# Tuning a nanobody against a xylan-binding domain

The target is a xylan-binding carbohydrate binding module from an Acidobacteriota bacterium: MVEDLRFSAVTYAGTWYTDNYSVNSGGSSVLALSAAARATFEFNGTVAKWIGYRDAWSGIANVYEDGVLKGQVDTYSATDQAQAVLYTITGLTSGAHTLTIEVTGTRNTSAKSAWVWVDAFEAASTD

The starting binder is a 113-residue nanobody: QVQLVESGGGLVQPGRSLRLSCAASGYGSNFPLMAWYRQAPGKQRELVASIIIDGDTDYADSVKGRFTISRDNGKNTVYLQMNSLKPEDTAVYYCNVYPSRYWGQGTQVTVSS

Modelled complex:
């Protein structure tokens, strides 16, 4: 466990809803549907993960590392998957970084909606 | 804890209308998505209609044009207006919420001459 090396903060932009009754980490999770809603995780370290939820109502998010668009993650699944690792960053230089999740409001053709979930962010330092 | 209470079911003749209600409590705010499902004897439960908090709706093909889902966020309540009812609509109707995934106890709708 990496303790007291860095305090991490998550900031949200746009409308996010709280789910207090799912099997998510800590008994709560957040989700958004509207395009351009964002969750930004500030951390110190060399690795980070975005933990969320996949289901038939889940859609696509943009992922930014240090403000640079890295790609899209389709969070859809035909079956419910709690505490899913949706994105992993490795190989960062030691120091301060950000991971931003941006809701696109889009979904694949099988999805019933375009929800994007944030259950937790994790960070670690490999030094 | 979340509680969902459905009401408004009954026995009606074909071509008539019913309005179902589902009052939700215990969540502290409005649910992002509320839905109606139904289950006929010997069949699997199927999605009938859903509505997100912003008002967008979705319907099963078998009910489009006849059923209307709506919600009153001030009462944390979802409704299903069922017009032009057919014997094939006979089922127990269940309220469901997303993302917490609680179900109500169901209300019986029977369409029979």
């Amino acid at each position: 466990m990496v303790e007291d090396l860095r305090f991490s903060a998550v900031t949200y932009a746009g409308t996010w809803y709280t789910d207090n009754y799912s099997v998510n980490s800590g008994g709560s999770s957040v989700l958004a549907l509207s395009a351009a809603a964002r969750a930004t995780f500030e951390f110190n370290g060399t690795v980070a993960k975005w933990i969320g939820y996949r289901d038939a109502w889940s859609g696509i998010a943009n992922v930014y590392e240090d403000g640079v668009l890295k790609g899209q993650v389709d969070t859809y699944s035909a079956t419910d998957q709690a505490q899913a690792v949706l994105y992993t960053i490795t190989g960062l230089t030691s120091g301060a970084h950000t991971l931003t999740i941006e809701v696109t409001g889009t979904r694949n053709t099988s999805a019933k909606s375009a929800w994007v979930w944030v259950d937790a962010f994790e960070a670690a330092s490999t030094d | 804890q979340v509680q969902l209470v459905e009401s408004g079911g009954g026995l009606v003749q074909p071509g008539r209308s019913l309005r179902l209600s589902c009052a939700a409590s215990g969540y502290g705010s409005n649910f992002p998505l509320m839905a109606w499902y139904r289950q006929a004897p010997g069949k699997q439960r199927e999605l009938v209609a859903s509505i997100i908090i912003d008002g967008d709706t979705d319907y099963a093909d078998s009910v489009k044009g006849r059923f209307t889902i709506s919600r009153d966020n001030g009462k944390n309540t979802v409704y299903l207006q069922m017009n032009s009812l057919k014997p094939e609509d006979t089922a127990v109707y269940y309220c469901n919420v997303y993302p917490s995934r609680y179900w109500g106890q169901g209300t019986q709708v029977t369409v029979s001459s």

The site is mostly loops and strands. The target offers aromatic residues (Y17, Y21, Y53, W57, W115, W117), leucines (L31, L33), acids (D19, D55, D80) and bases (R107, K112). Numbering runs sequentially along each chain, without an antibody scheme.

All structures and outcomes here are unverified predictions from a structural model. Each design is made from, and compared with, the best so far: the incumbent.

## Design 1

P32->V + I53->A changes two binder residues that lie against target Y17. P32, in CDR1, also touches target W115.

After these mutations, the binder is predicted to bind tighter, and it becomes the incumbent. V32 keeps both partners, while A53 only grazes Y17. The pose shifts, bringing binder I52 and D54 against Y17, with D54 forming a hydrogen bond. The smaller residue at 53 may make room, though neither mutation is tested alone.

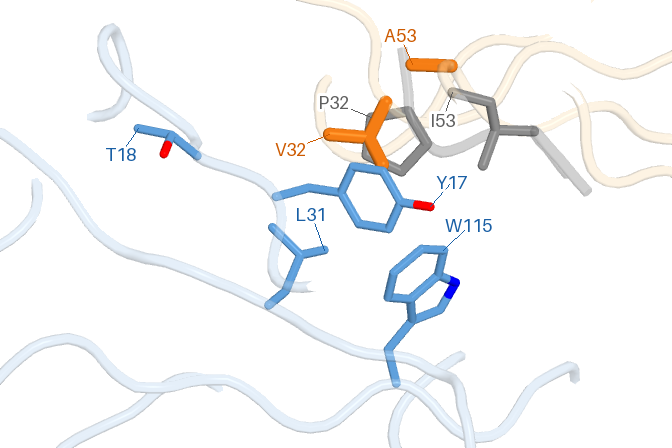
P32->V + I53->A near target Y17 and W115, with old side chains gray, new ones orange and target residues blue. In every panel, a dashed line is a polar contact in that particular model; the discussion ignores those that don't recur across predictions.

## Design 2

V32->Y + D58->N replaces the valine against target Y17 and W115, plus a CDR2 aspartate with no steady contact.

This variant is predicted to leave the binder far less able to bind. No reliable pose emerges. Tyrosine may be too bulky for the valine's place, but either mutation could be responsible.

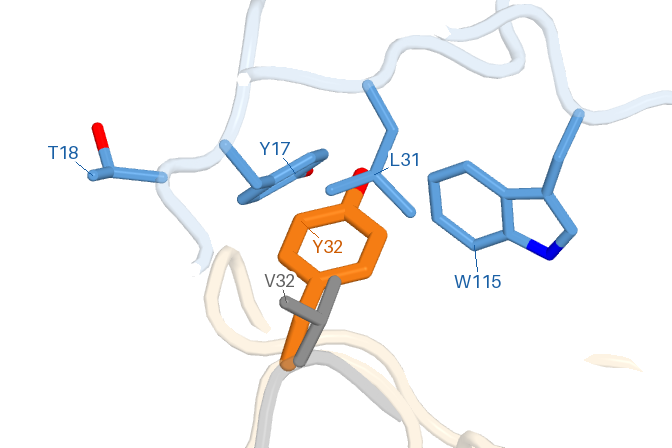
V32->Y laid onto the incumbent's pose, near target Y17 and W115.

## Design 3

V32->Y + Y98->R pairs the same tyrosine with a CDR3 change. Binder Y98 rests on target L31, W57 and W115 and hydrogen-bonds to D55 and W117.

Against the incumbent, this is predicted to be much the weaker binder, with no dependable placement. V32->Y is common to both setbacks, so the result says little about arginine itself.

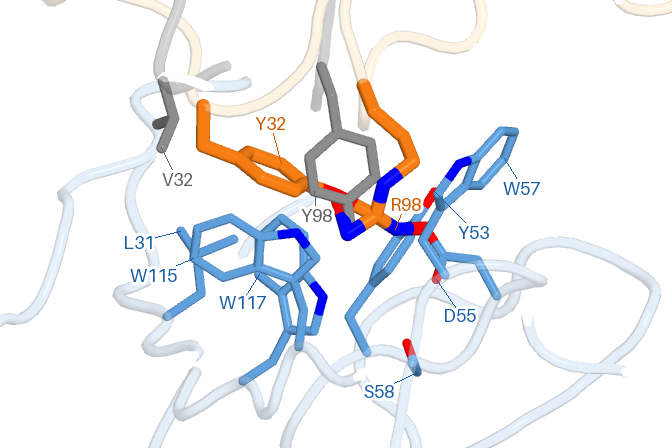
Y98->R + V32->Y near target D55, W57, W115 and W117.

## Design 4

I52->V + A53->I shifts bulk along CDR2. Binder I52 sits against target Y17 and W115, while A53 just brushes Y17.

The binder is now expected to bind more loosely, and its pose is uncertain. Shortening residue 52 may cost hydrophobic packing, but the two effects cannot be separated.

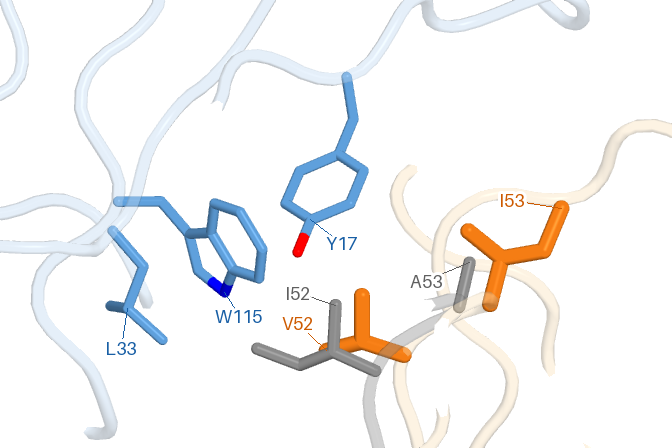
I52->V + A53->I near target Y17, L33 and W115.

## Design 5

G28->N + I52->M + P99->Y touches all three binder CDRs. G28 grazes target Y21, I52 meets Y17 and W115, and P99 rests on D19 and W117.

These mutations are expected to leave the binder far less able to bind, and no clear pose appears. Trading a compact, rigid proline for tyrosine could reshape CDR3, though that is only one candidate.

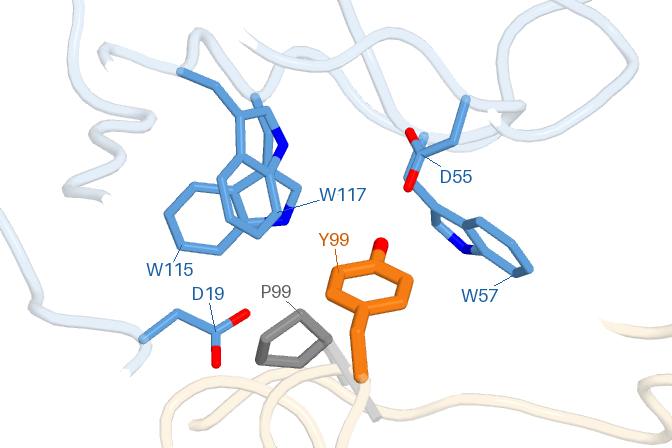
P99->Y near target D19, W115 and W117.

## Design 6

A53->I + D58->N + Y98->R combines three mutations already seen. Binder A53 brushes target Y17, D58 has no steady partner, and Y98 sits among the target's tryptophans, hydrogen-bonded to D55 and W117.

This is predicted to be the stronger binder, and it takes over as incumbent. R98 forms salt bridges with target D55 and D80 while lying against W57 and W115. Arginine plausibly suits such a spot, since its flat, charged tip can both pair with acids and stack on rings. N58 hydrogen-bonds to the backbone of target K112, and I53 makes only light contact.

The pose shifts: binder L33 and framework L47 gain target W57, while binder I52 and D54 let go of Y17. Each mutation previously appeared in a losing design, which shows how companions can hide a useful combination.

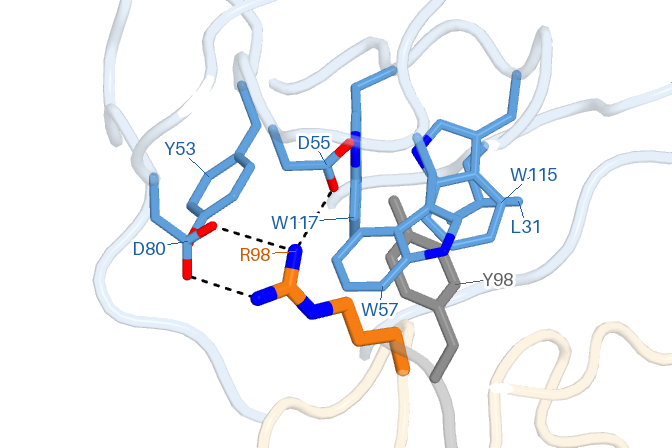
Y98->R near target D55, W57, D80 and W115.

## Design 7

L33->G + N58->I + R98->F alters binder L33, which lies on target W57 and W115, along with N58 at target K112 and the salt-bridging R98.

After these changes, the binder is predicted to bind far more loosely, with no trustworthy pose. Removing a hydrophobic side chain, a hydrogen-bonding amide and a charge together plausibly leaves too little to anchor it.

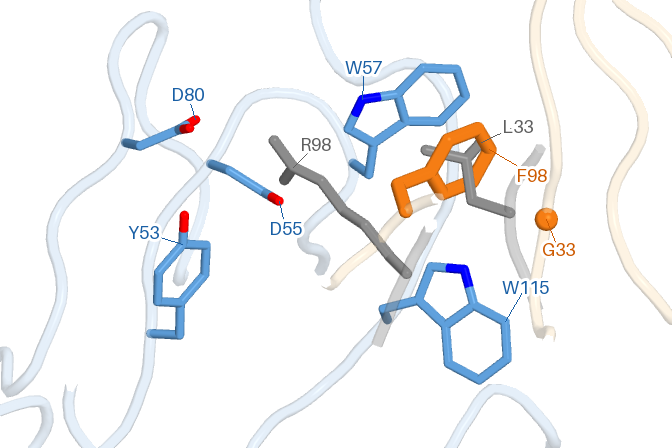
R98->F + L33->G near target D55, W57, D80 and W115.

## Design 8

In I53->V + P99->K + Y102->L, binder I53 is a glancing contact and Y102 leans on target Y21. P99 now nestles among target Y17, T18, D19, L31 and W117.

The variant is expected to be far less able to bind, and its placement is unresolved. A long, charged lysine may fit the proline's niche poorly, though losing the ring at 102 could also matter.

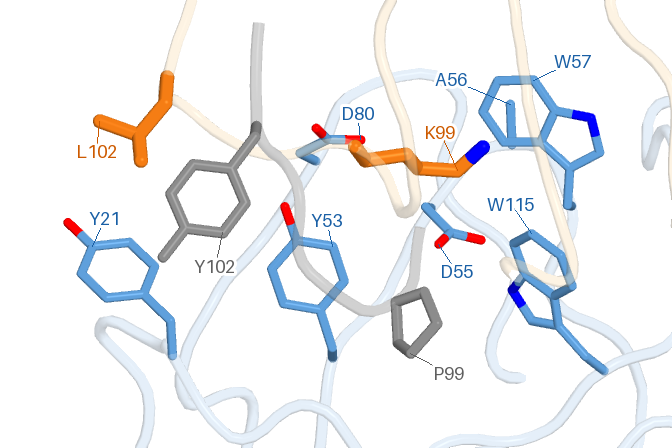
P99->K + Y102->L laid onto the incumbent's pose, with target Y21, D55 and W57.

## Design 9

V32->Y + D56->E changes binder V32, now surrounded by target Y17, L31, L33 and W115, and binder D56, which hardly reaches target R107 and K112.

Relative to the incumbent, it is predicted to be a much weaker binder, without a settled pose. Tyrosine at 32 has now fared badly with three different companions, suggesting that it crowds this space.

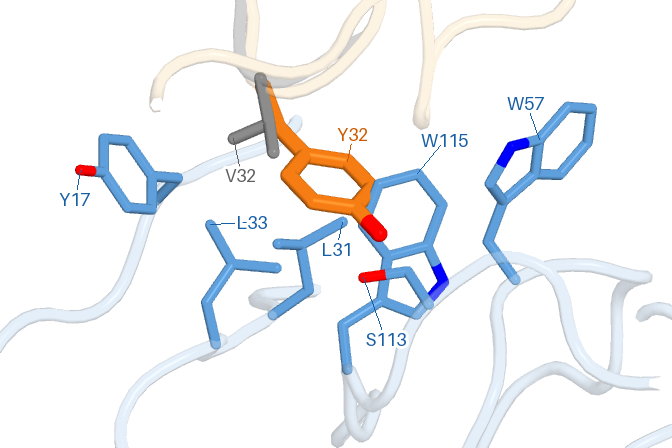
V32->Y laid onto the incumbent's pose, near target Y17, L31, L33 and W115.

## Design 10

L33->S + D56->V + P99->E replaces the binder's leucine on target W57 and W115, its aspartate near target R107, and its proline beside target D19 and W117.

The binder is expected to bind far more loosely, and no convincing pose is found. Serine would cover less of the tryptophans, and glutamate would bring negative charge toward an acidic patch. Either could contribute.

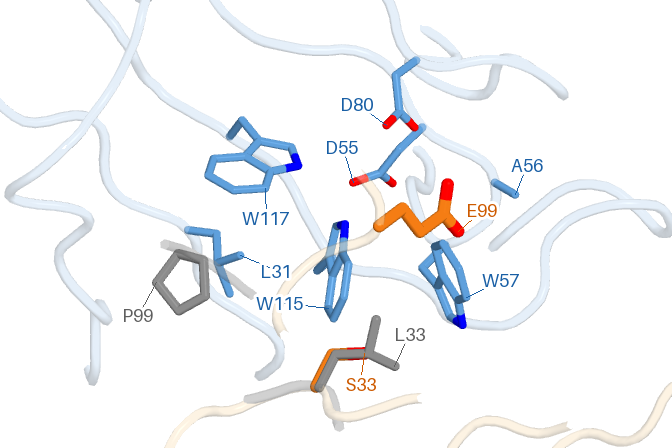
P99->E + L33->S laid onto the incumbent's pose, near target D55, W57 and W117.

## Design 11

V32->L + N58->F + S100->P enlarges the binder's valine by target Y17 and W115, swaps the amide bonded to target K112, and stiffens a CDR3 position that skims target D19 and Y21.

This is expected to leave the binder less able to bind. L32 loses target L31, and F58 touches K112 without the hydrogen bond. Binder R98 loses target D80, and P99 slips off T18 and W117. These losses seem to outweigh a new salt bridge from binder D56 to target R107.

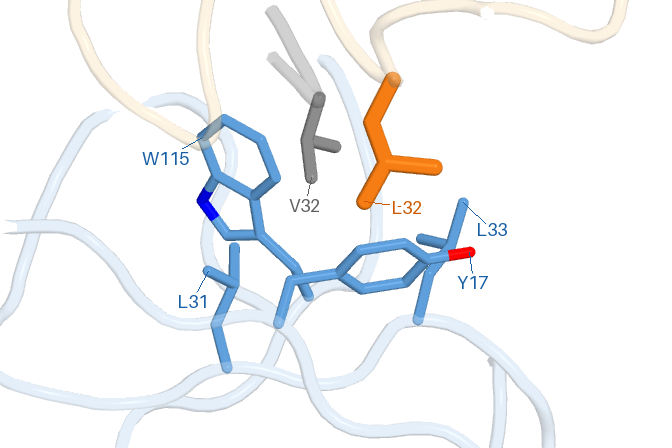
V32->L near target Y17, L31, L33 and W115.

## Design 12

L33->V + R98->F changes two binder residues that share target W57 and W115, with R98 also pairing with D55 and D80.

Built from the incumbent, it is predicted to be far weaker. F98 nestles against the tryptophans but cannot form salt bridges, and V33 no longer reaches W57. The pose shifts, pulling binder L47 and N58 off target K112. Aromatic packing apparently does not repay those losses.

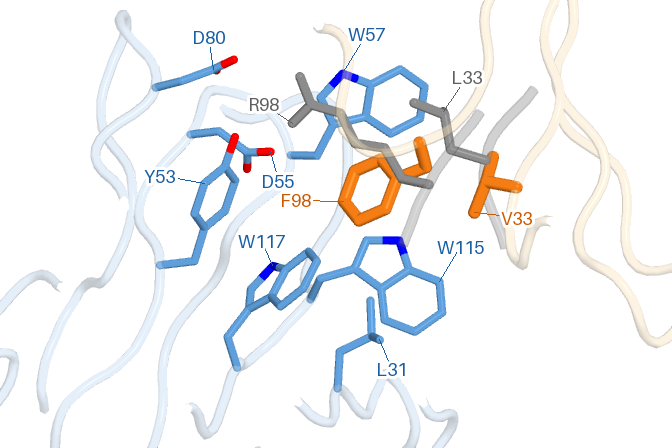
R98->F + L33->V near target D55, W57, D80 and W115.

## Design 13

I52->Y + N58->L + R98->N replaces binder I52, now against target L33 and W115, together with the residues holding target K112 and the D55/D80 pair.

After this, the binder is predicted to bind far more loosely, with no credible pose. Asparagine is polar but short and uncharged, so it probably cannot stand in for arginine. The other mutations may add to the damage.

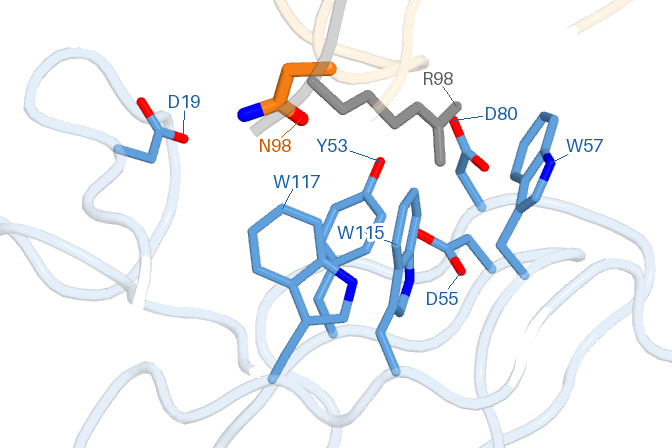
R98->N laid onto the incumbent's pose, near target D55, W57 and D80.

## Design 14

N58->Y + R98->W puts large rings at the binder positions that hydrogen-bond to target K112 and form salt bridges to D55 and D80.

The variant is expected to be much less able to bind. W98 lies against the target's tryptophans, but Y58 finds no steady partner. In a shifted pose, binder R101 takes over both acids, while binder L33 and L47 leave target W57. Restoring the salt bridges seems insufficient when the surrounding fit is lost.

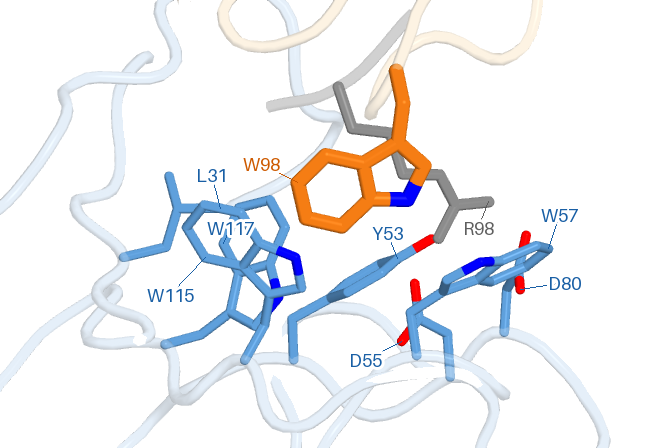
R98->W near target D55, W57, D80, W115 and W117.

## Design 15

L33->D + P99->I + Y102->S changes binder residues resting, respectively, on target W57 and W115, the niche by T18 and W117, and Y21.

This is predicted to be much the weaker binder. D33 hydrogen-bonds to target S113 and W115, but placing a charge against tryptophans probably costs more than it gains. I99 loses T18, D19 and W117, and S102 scarcely reaches Y21. As the pose moves, binder R98 also loses target D80.

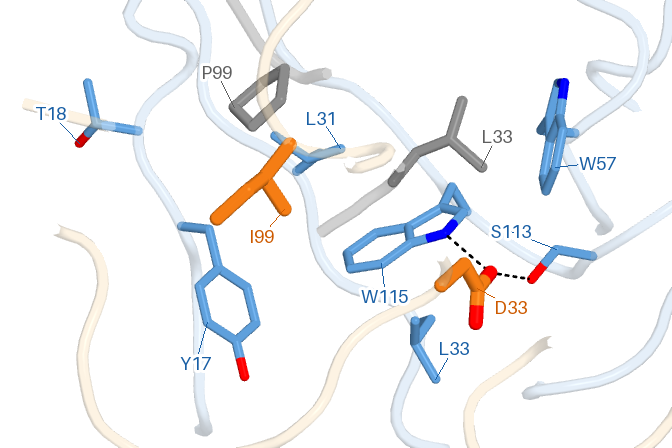
P99->I + L33->D near target Y17, W57, S113 and W115.

## Design 16

G28->T + D56->E changes a CDR1 glycine with no steady contact and the CDR2 aspartate that hardly reaches target R107 and K112.

After these mutations, the binder is predicted to bind tighter, and both carry forward into the new incumbent. E56 forms a salt bridge with target R107, plausibly because its extra carbon supplies reach without disturbing the rest of the interface. T28 makes no steady contact, although an indirect contribution remains possible.

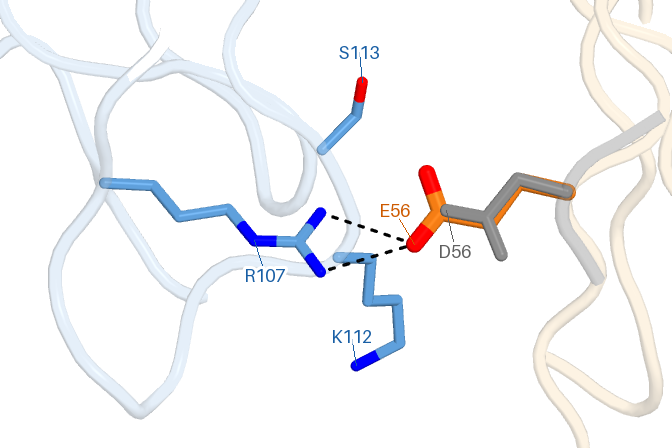
D56->E near target R107, K112 and S113.

## Design 17

D54->V + N58->R replaces binder D54, currently without a steady partner, and the asparagine bonded to the backbone of target K112.

The pair is expected to leave the binder far less able to bind. V54 gains target Y17, but R58 puts positive charge near target R107, and binder E56 loses its salt bridge. Repulsion is the likely culprit.

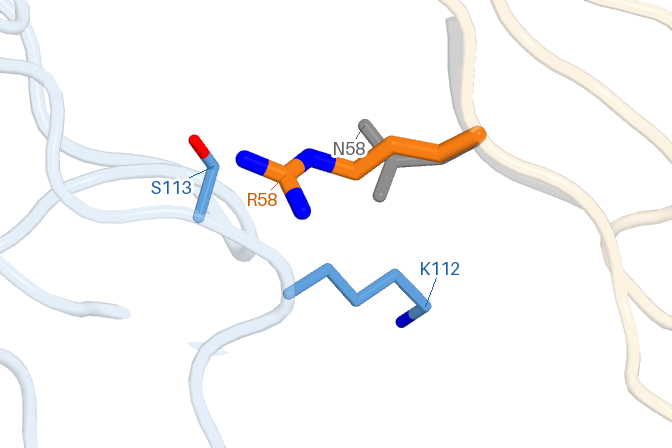
N58->R near target K112 and S113, with the old binder laid onto the new pose.

## What the target wants

Design 16 is the best overall, with a confidently modelled interface and predicted binding far stronger than the start's. It carries G28->T + P32->V + D56->E + D58->N + Y98->R.

Its sequence is: QVQLVESGGGLVQPGRSLRLSCAASGYTSNFVLMAWYRQAPGKQRELVASIIIDGETNYADSVKGRFTISRDNGKNTVYLQMNSLKPEDTAVYYCNVRPSRYWGQGTQVTVSS

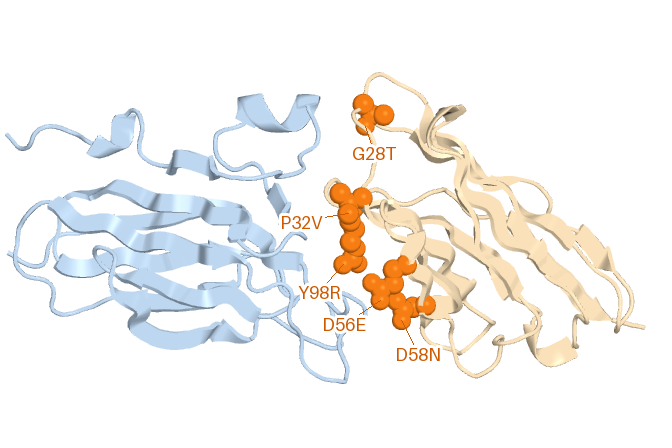
The whole final complex, with the target pale blue, the binder pale orange and side chains that differ from the start as orange spheres.

The predictions favor modest hydrophobic side chains against the target's aromatic face. Binder V32 fits among target Y17, L31, L33 and W115. Binder L33, L47 and I52 cover target W57 and W115, with S50 hydrogen-bonding to W57, and binder P99 tucks against target Y17, T18, L31 and W117.

They also favor matched polar partners: arginine at binder 98 for target D55 and D80, glutamate at 56 for target R107, and asparagine at 58 for the backbone of target K112. Binder R101 adds a hydrogen bond to target S29 and lies against Y53 and W117.

The modelled results argue against tyrosine at binder 32, smaller or charged residues at 33, hydrophobic or positive residues at 58, giving up the arginine at 98, and replacing P99. Because every design changes several positions, these are patterns across combinations, and none is an isolated effect.